# Designing a minibinder against the HicB antitoxin

The site considered here on HicB, the antitoxin of a type II toxin-antitoxin system, poses a mixed chemical problem. Its helices and strands place oily side chains beside charged groups and polar backbone, so a binder has to cover the former while leaving the latter in touch with water or a suitable partner.

Target sequence: MFCISFDTVLLRERATFVAWTPQLDVSSCGDTPDKARQNLRTAVRLFLEEAERKGTLAEILEEAGYARADQADGDRPRVVSTETMHVEVGG

The starting design is an 87-residue minibinder that meets the target with its second and third helices.

Starting sequence: DDEDEEEDEDDGEDMRVVTRQFRRAYAKIARLKRRYRLSARVIRSLSRFISVVERYIGKGNLEMMKLSLFSLEALFRRVLRRAERQQ

Predicted structure:
Amino acid sequence: MFCISFDTVLLRERATFVAWTPQLDVSSCGDTPDKARQNLRTAVRLFLEEAERKGTLAEILEEAGYARADQADGDRPRVVSTETMHVEVGG
Amino acid sequence: DDEDEEEDEDDGEDMRVVTRQFRRAYAKIARLKRRYRLSARVIRSLSRFISVVERYIGKGNLEMMKLSLFSLEALFRRVLRRAERQQ
């Protein structure tokens, strides 16, 4: 049993909300933002449990940037903020 | 008791619908792989999550199958949109 932290990007697609974590490249969706986040959390748990059963968990966590020392967060990059920006090109 | 018997034939209809949805998603992913040059990382992500979905299809856990399919479809759409932008 272990616990990890992951970043979540929330998107809207028409009437559906999508939650995505780039670290593991797992997505889920729901009819509300909270449902999408909740479904993502469950999807990540199922993903990592399957990886553990298949013996690929360590590889997946290393690829995503997790290590035992990363729990101290000293060198791991963290998302500070996100924003939408616009730029015109040409002229 | 009676609710412990999970071989309820009425749930077979929901299982057939969800299984059909998975087959359609799997076929869409196969076409995506043929049409676009996907990176090794993207292919691994798809394969890893397909393994999750397949686990729950065999177990007959309808709620987890539905959730896994929502997640696979969300992943598929994200990959497709990225691939289309690069074309």

All structures and binding outcomes here are computed, and none is measured. Each mutant is made from the parent, the best design so far, and compared with it. Changes are always in the binder.

## 1. Val42Ala

Val42, on helix 2, has no lasting contact with the target. Is Val42Ala predicted to be affinity-enhancing, affinity-reducing or neutral?

Affinity-enhancing, by a large predicted margin, and this mutant becomes the parent. Ala42 has no lasting contact either, so contacts do not explain the gain. Alanine favors helices more than valine does and may steady helix 2.

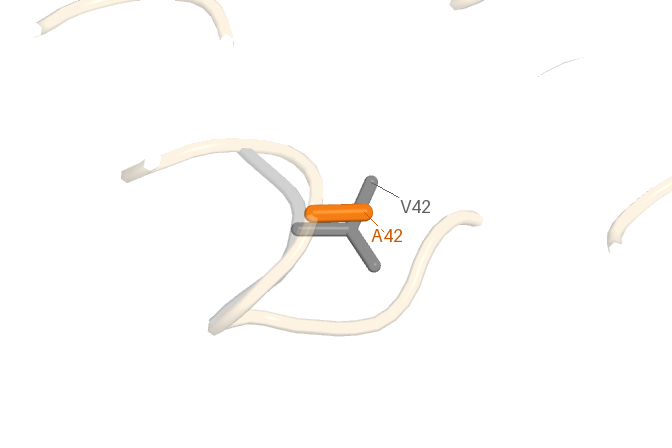
Val42Ala, with the old side chain gray and the new one orange; target residues, blue in close-ups, are too distant to appear here. In every panel, a dashed line is a polar contact in that particular model; the text goes by what most predictions agree on, which may be fewer bonds.

## 2. Leu75Gln

Leu75, on helix 3, only grazes target Asp25 and Ser27. Would Leu75Gln tighten or loosen the modelled grip?

Loosen it greatly, in the prediction, so the parent stays. No reliable bound arrangement emerges. Leucine may support local packing in a way that polar glutamine cannot in this parent.

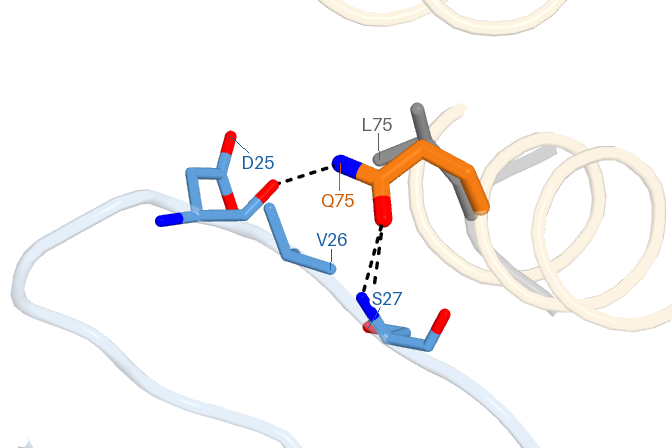
Leu75Gln beside target Asp25, Val26 and Ser27.

## 3. Phe49Lys + Leu67Phe

Phe49, on helix 2, rests against target Val26, Ala43 and Phe47. Leu67, on helix 3, meets target Asn39, Thr42 and Ala43. Would you regret ordering Phe49Lys + Leu67Phe?

Probably, since predicted binding gets far worse. The mutant cannot be placed confidently on the target. Burying lysine in an oily patch is a plausible cost, as is crowding by the new phenylalanine, but this pair cannot separate them.

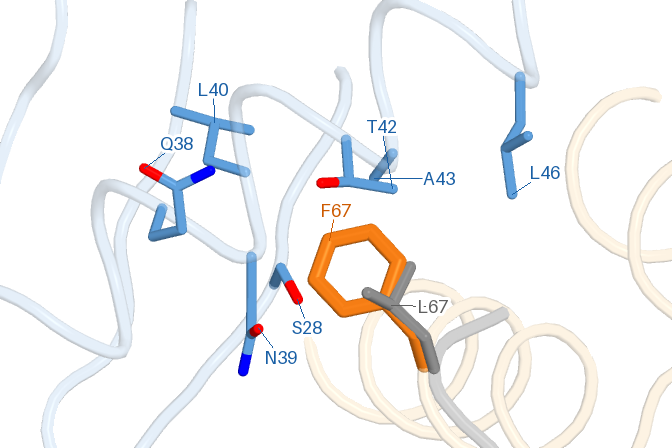
Leu67Phe, laid onto the parent's pose, near target Asn39, Thr42, Ala43 and Leu46.

## 4. Arg55Glu + Ser71Ala

Arg55, on helix 2, forms a salt bridge with target Glu50 and lies against target Arg53. Ser71, on helix 3, hydrogen-bonds to the target's Ser28 and Ser27 backbone. Should Arg55Glu + Ser71Ala be expected to bind more or less avidly than the parent?

Far less avidly, by prediction, with no dependable binding pose. Glutamate may repel target Glu50, and alanine cannot make serine's side-chain hydrogen bonds. Either or both could be responsible.

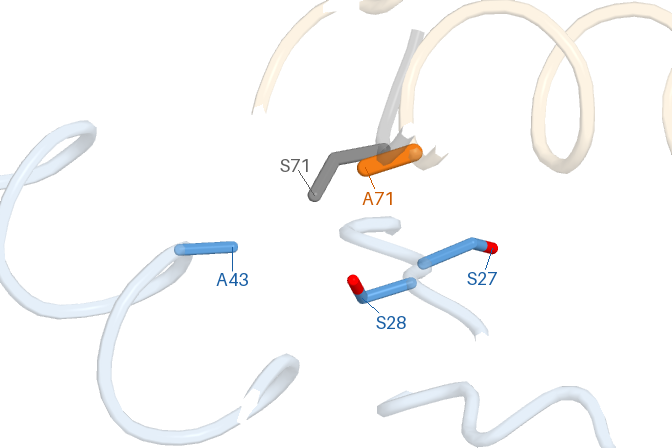
Ser71Ala, laid onto the parent's pose, near target Ser27, Ser28 and Ala43.

## 5. Arg77Asp

Arg77, on helix 3, forms a salt bridge with target Glu13. Does Arg77Asp improve predicted binding?

No, predicted binding is on a par, and the parent stays. Asp77 now puts a negative charge near target Glu13. Water may screen this pairing enough that its sign matters little.

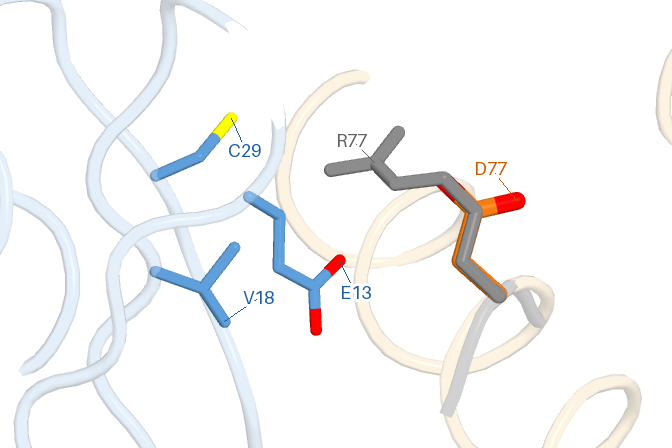
Arg77Asp with target Glu13, Val18 and Cys29.

## 6. Phe49Val

Phe49 covers the oily patch of target Val26, Ala43 and Phe47. Does Phe49Val enhance predicted affinity, reduce it or leave it alone?

It reduces predicted affinity sharply, and no trustworthy pose remains. Valine is hydrophobic too, so oiliness alone seems insufficient. The patch probably needs the ring's reach, and valine's branching may also unsettle helix 2.

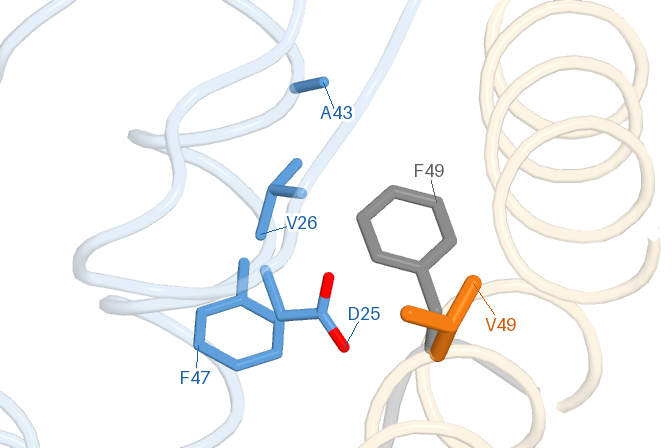
Phe49Val with target Asp25, Val26, Ala43 and Phe47.

## 7. Leu75Gln + Arg78Phe

On helix 3, Leu75 brushes target Asp25 and Ser27, while Arg78 leans on target Trp20. Would Leu75Gln + Arg78Phe tighten or loosen the modelled grip?

Tighten it, the prediction says, and both changes are carried forward. Phe78 lies against target Val18, Trp20 and Ser27. Gln75 touches target Val26 and hydrogen-bonds to the backbone of target Asp25 and Ser27, as well as that serine's side chain. Elsewhere, binder Ser45 lets go of target Asp25, and binder Arg48 loses its salt bridge to target Glu59.

Leu75Gln alone does badly in the same parent, so adding Phe78 reverses its outcome. The ring may seat the helix on the target's strands, where glutamine can then find partners. Whether Phe78 needs Gln75 is untested.

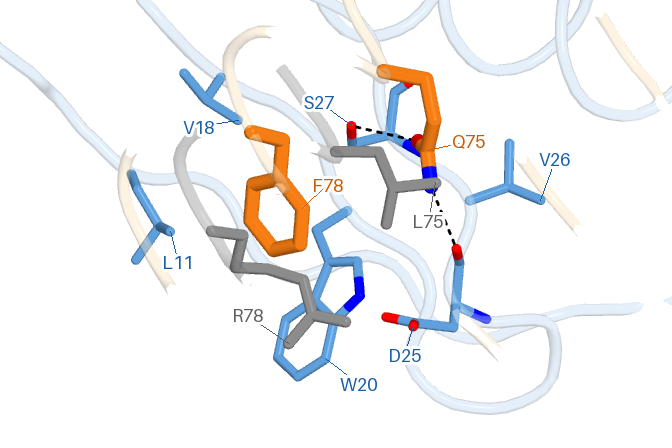
Leu75Gln + Arg78Phe with target Val18, Trp20, Asp25, Val26 and Ser27.

## 8. Arg48Tyr

Arg48, on helix 2, lies along target Phe47, Glu50 and Ala51. Is Arg48Tyr an order you would regret?

No, it improves predicted binding and joins the parent. Tyr48 keeps those neighbors, reaches target Lys54 and Ile60, and hydrogen-bonds to target Thr56. Binder Ser51 also gains a hydrogen bond to target Lys54. A broad ring with a polar tip probably fits this partly oily surface better than flexible arginine.

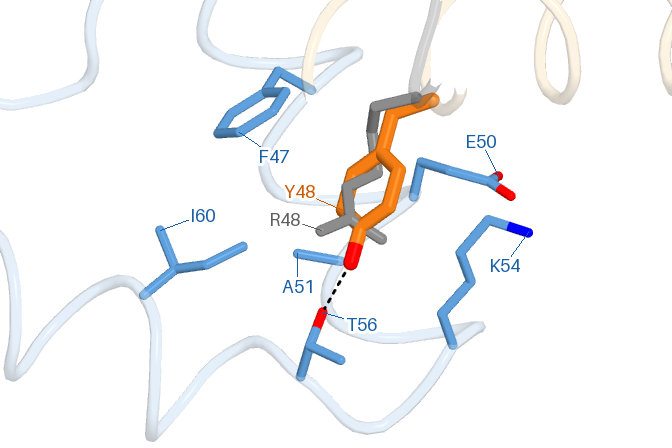
Arg48Tyr among target Phe47, Glu50, Ala51, Lys54, Thr56 and Ile60.

## 9. Gln75Pro

Gln75 hydrogen-bonds to the target strand at Asp25 and Ser27. Is Gln75Pro predicted to bind more or less avidly?

Much less avidly, as computed. Pro75 only skims target Ser27, the hydrogen bonds vanish, and binder Phe78 loses touch with that serine. Proline cannot donate hydrogen bonds and probably distorts helix 3 as well.

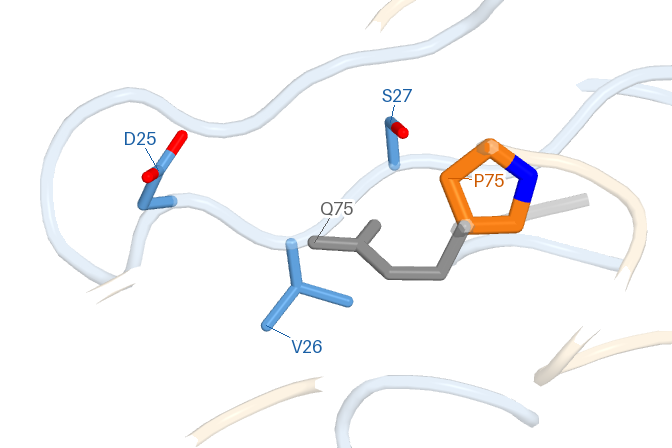
Gln75Pro beside target Asp25, Val26 and Ser27.

## 10. Arg81Asp

Arg81, toward the end of helix 3, makes a salt bridge with target Glu13. Does Arg81Asp improve on the parent's predicted binding?

No, the predictions are about level, and Arg81 stays. Asp81 sits near the like charge of target Glu13. As at binder position 77, this salt bridge appears dispensable on its own.

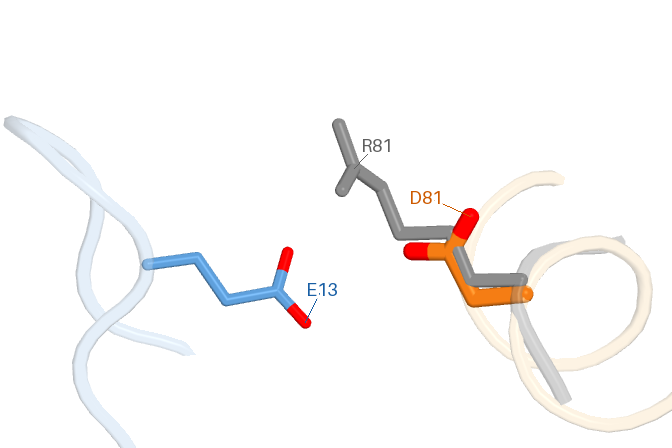
Arg81Asp with target Glu13.

## 11. Arg41Lys

Arg41, on helix 2, hydrogen-bonds to the target's loop backbone at Pro22 and Gln23 and touches target Asp25. Would you class Arg41Lys as enhancing, reducing or neutral for predicted affinity?

Neutral, in the prediction, so the parent stays. Lys41 still touches target Asp25 but drops the loop hydrogen bonds, suggesting that they add little.

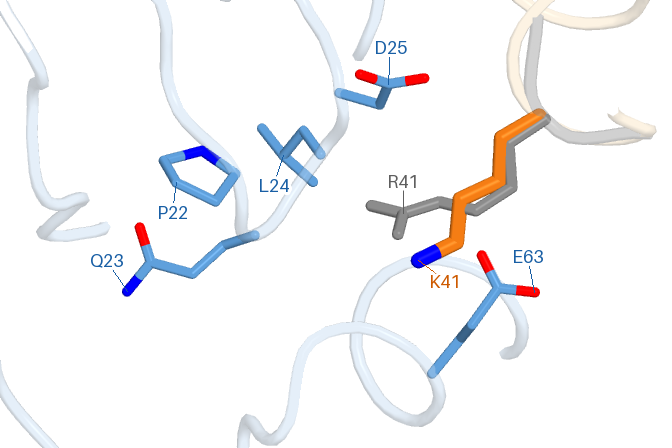
Arg41Lys near target Pro22, Gln23 and Asp25.

## 12. Ser68Ile

Ser68, on helix 3, makes only glancing contact with target Leu46. Would Ser68Ile tighten or loosen the modelled grip?

Loosen it, by a large computed margin. Ile68 presses against target Leu46, as do binder Val52 and Met64. Meanwhile, binder Ser45, Ser51 and Phe70 lose interactions with target Phe47, Lys54 and Asn39, respectively. The added bulk may shift the helices and spoil the wider fit.

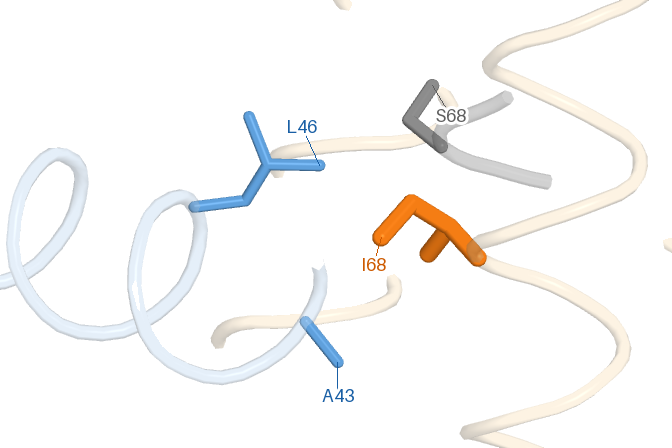
Ser68Ile with target Ala43 and Leu46.

## 13. Leu67Ala

In this parent, Leu67 rests on target Thr42. Would you regret ordering Leu67Ala?

Not really, as predicted binding is about unchanged, though the change is not kept. Ala67 just brushes target Leu46. Leucine's bulk seems to contribute little here.

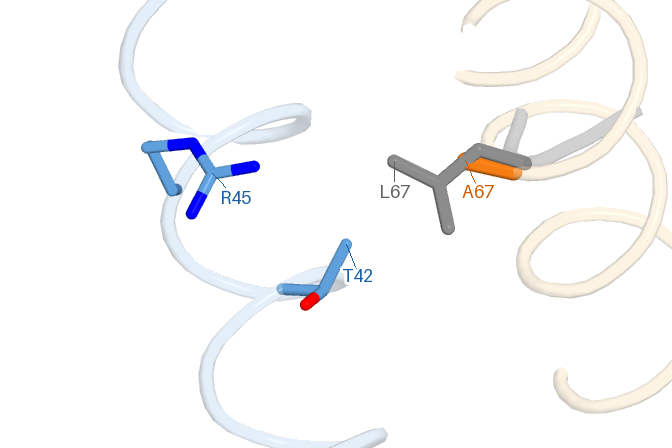
Leu67Ala near target Thr42 and Arg45.

## 14. Ser45Phe

Ser45, on helix 2, sits against target Phe47. Is Ser45Phe expected to bind more or less avidly than the parent?

Far less avidly, according to the prediction. Phe45 touches target Leu24, Asp25 and Phe47, but binder Arg41 loses its loop hydrogen bonds and binder Phe49 leaves target Val26. Since Arg41Lys loses the same bonds harmlessly, crowding that disturbs Phe49 is the likelier cause.

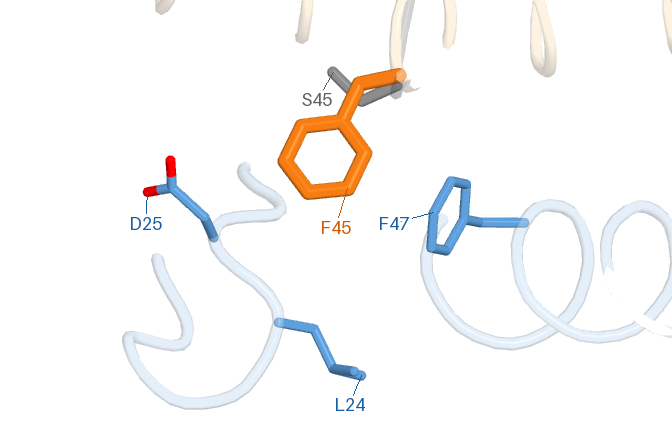
Ser45Phe with target Leu24, Asp25 and Phe47.

## 15. Ser68Asp

Ser68 lies just within reach of target Leu46. Does Ser68Asp improve predicted binding?

No, predicted binding declines. Asp68 lies against target Leu46, placing a charge on an oily side chain. Because both aspartate and isoleucine lose to serine, limited room may be the shared problem.

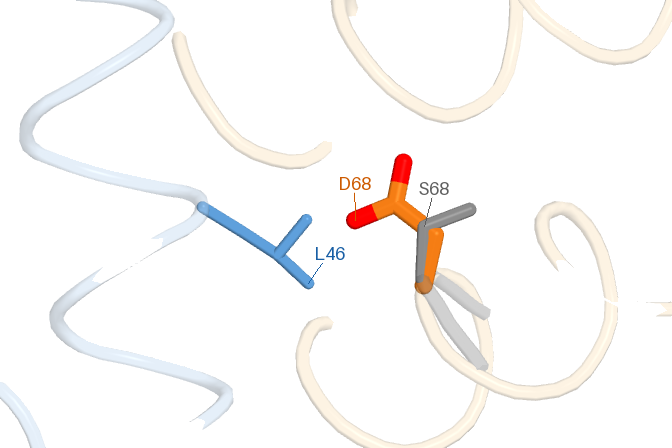
Ser68Asp beside target Leu46.

## 16. Ser51Tyr

Ser51, on helix 2, touches target Glu50 and hydrogen-bonds to target Lys54. Is Ser51Tyr predicted to be affinity-enhancing, affinity-reducing or neutral?

Neutral, as modelled, and serine stays. Tyr51 lies against both target residues without the hydrogen bond, and binder Tyr48 loses contact with target Ile60. The added packing may offset these losses.

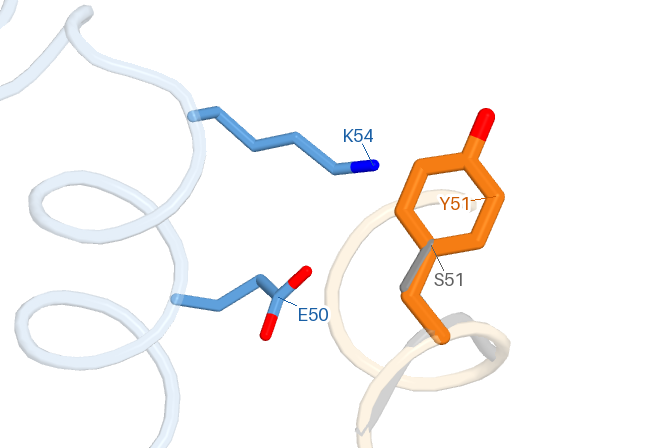
Ser51Tyr with target Glu50 and Lys54.

## 17. Arg44Lys + Phe49Ser

Arg44, on helix 2, touches target Ile60 and forms a salt bridge with target Glu63. Phe49 covers target Val26, Ala43 and Phe47. Would Arg44Lys + Phe49Ser tighten or loosen the modelled grip?

Loosen it, by prediction. Lys44 preserves arginine's contacts, whereas Ser49 makes no lasting ones. Binder Arg41 and Ser45 gain hydrogen bonds to the target backbone, which may soften the loss. The missing ring is the likely cause, in keeping with Phe49Val, although neither change is tested alone.

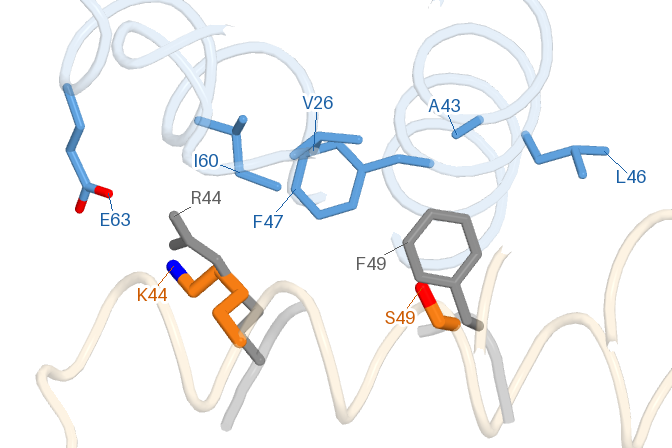
Arg44Lys + Phe49Ser with target Val26, Ala43, Phe47, Ile60 and Glu63.

## 18. Arg55His

Arg55 forms a salt bridge with target Glu50 while lying against the like-charged target Arg53. Does Arg55His improve predicted binding?

No, predicted binding is comparable, and the parent stays. His55 still touches target Arg53 but has no salt bridge. Losing an attraction and a repulsion together may roughly cancel out.

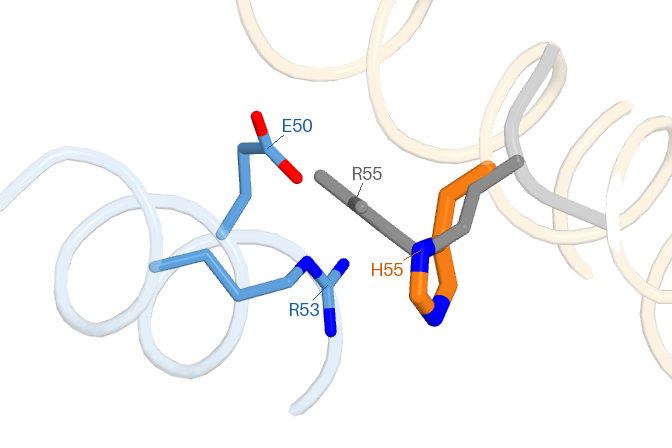
Arg55His with target Glu50 and Arg53.

## The best design and what the target wants

The best design is mutant 8, which carries Val42Ala + Arg48Tyr + Leu75Gln + Arg78Phe. It is predicted to bind far better than the start, and its interface is modelled with confidence.

Final sequence: DDEDEEEDEDDGEDMRVVTRQFRRAYAKIARLKRRYRLSARAIRSLSYFISVVERYIGKGNLEMMKLSLFSLEAQFRFVLRRAERQQ

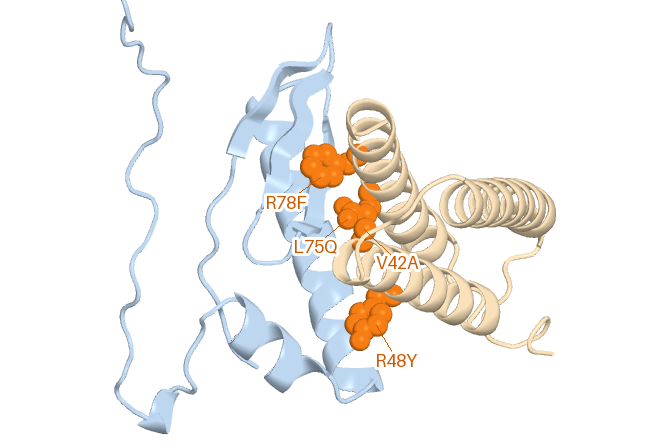
The final complex, with the target pale blue, the binder pale orange and side chains that differ from the start as orange spheres.

The predictions favor aromatic side chains at three binder positions. Phe49 covers target Val26, Ala43 and Phe47. Tyr48 spans the target surface from Phe47 to Ile60 and hydrogen-bonds to target Thr56. Phe78 meets target Val18 and Trp20, and only in its company is Gln75 favored as a hydrogen-bonding partner for the target strand. Away from the contacts, alanine is preferred to valine at binder position 42.

The predictions also favor keeping binder positions 45 and 68 small, even though larger residues add local contacts. They disfavor removing the ring at 49, placing proline at 75, and combining Arg55Glu + Ser71Ala. Binder positions 41, 51, 55, 67, 77 and 81 each tolerate the single change tried, which suggests that well-fitted rings and closely seated helices matter more here than the individual salt bridges tested.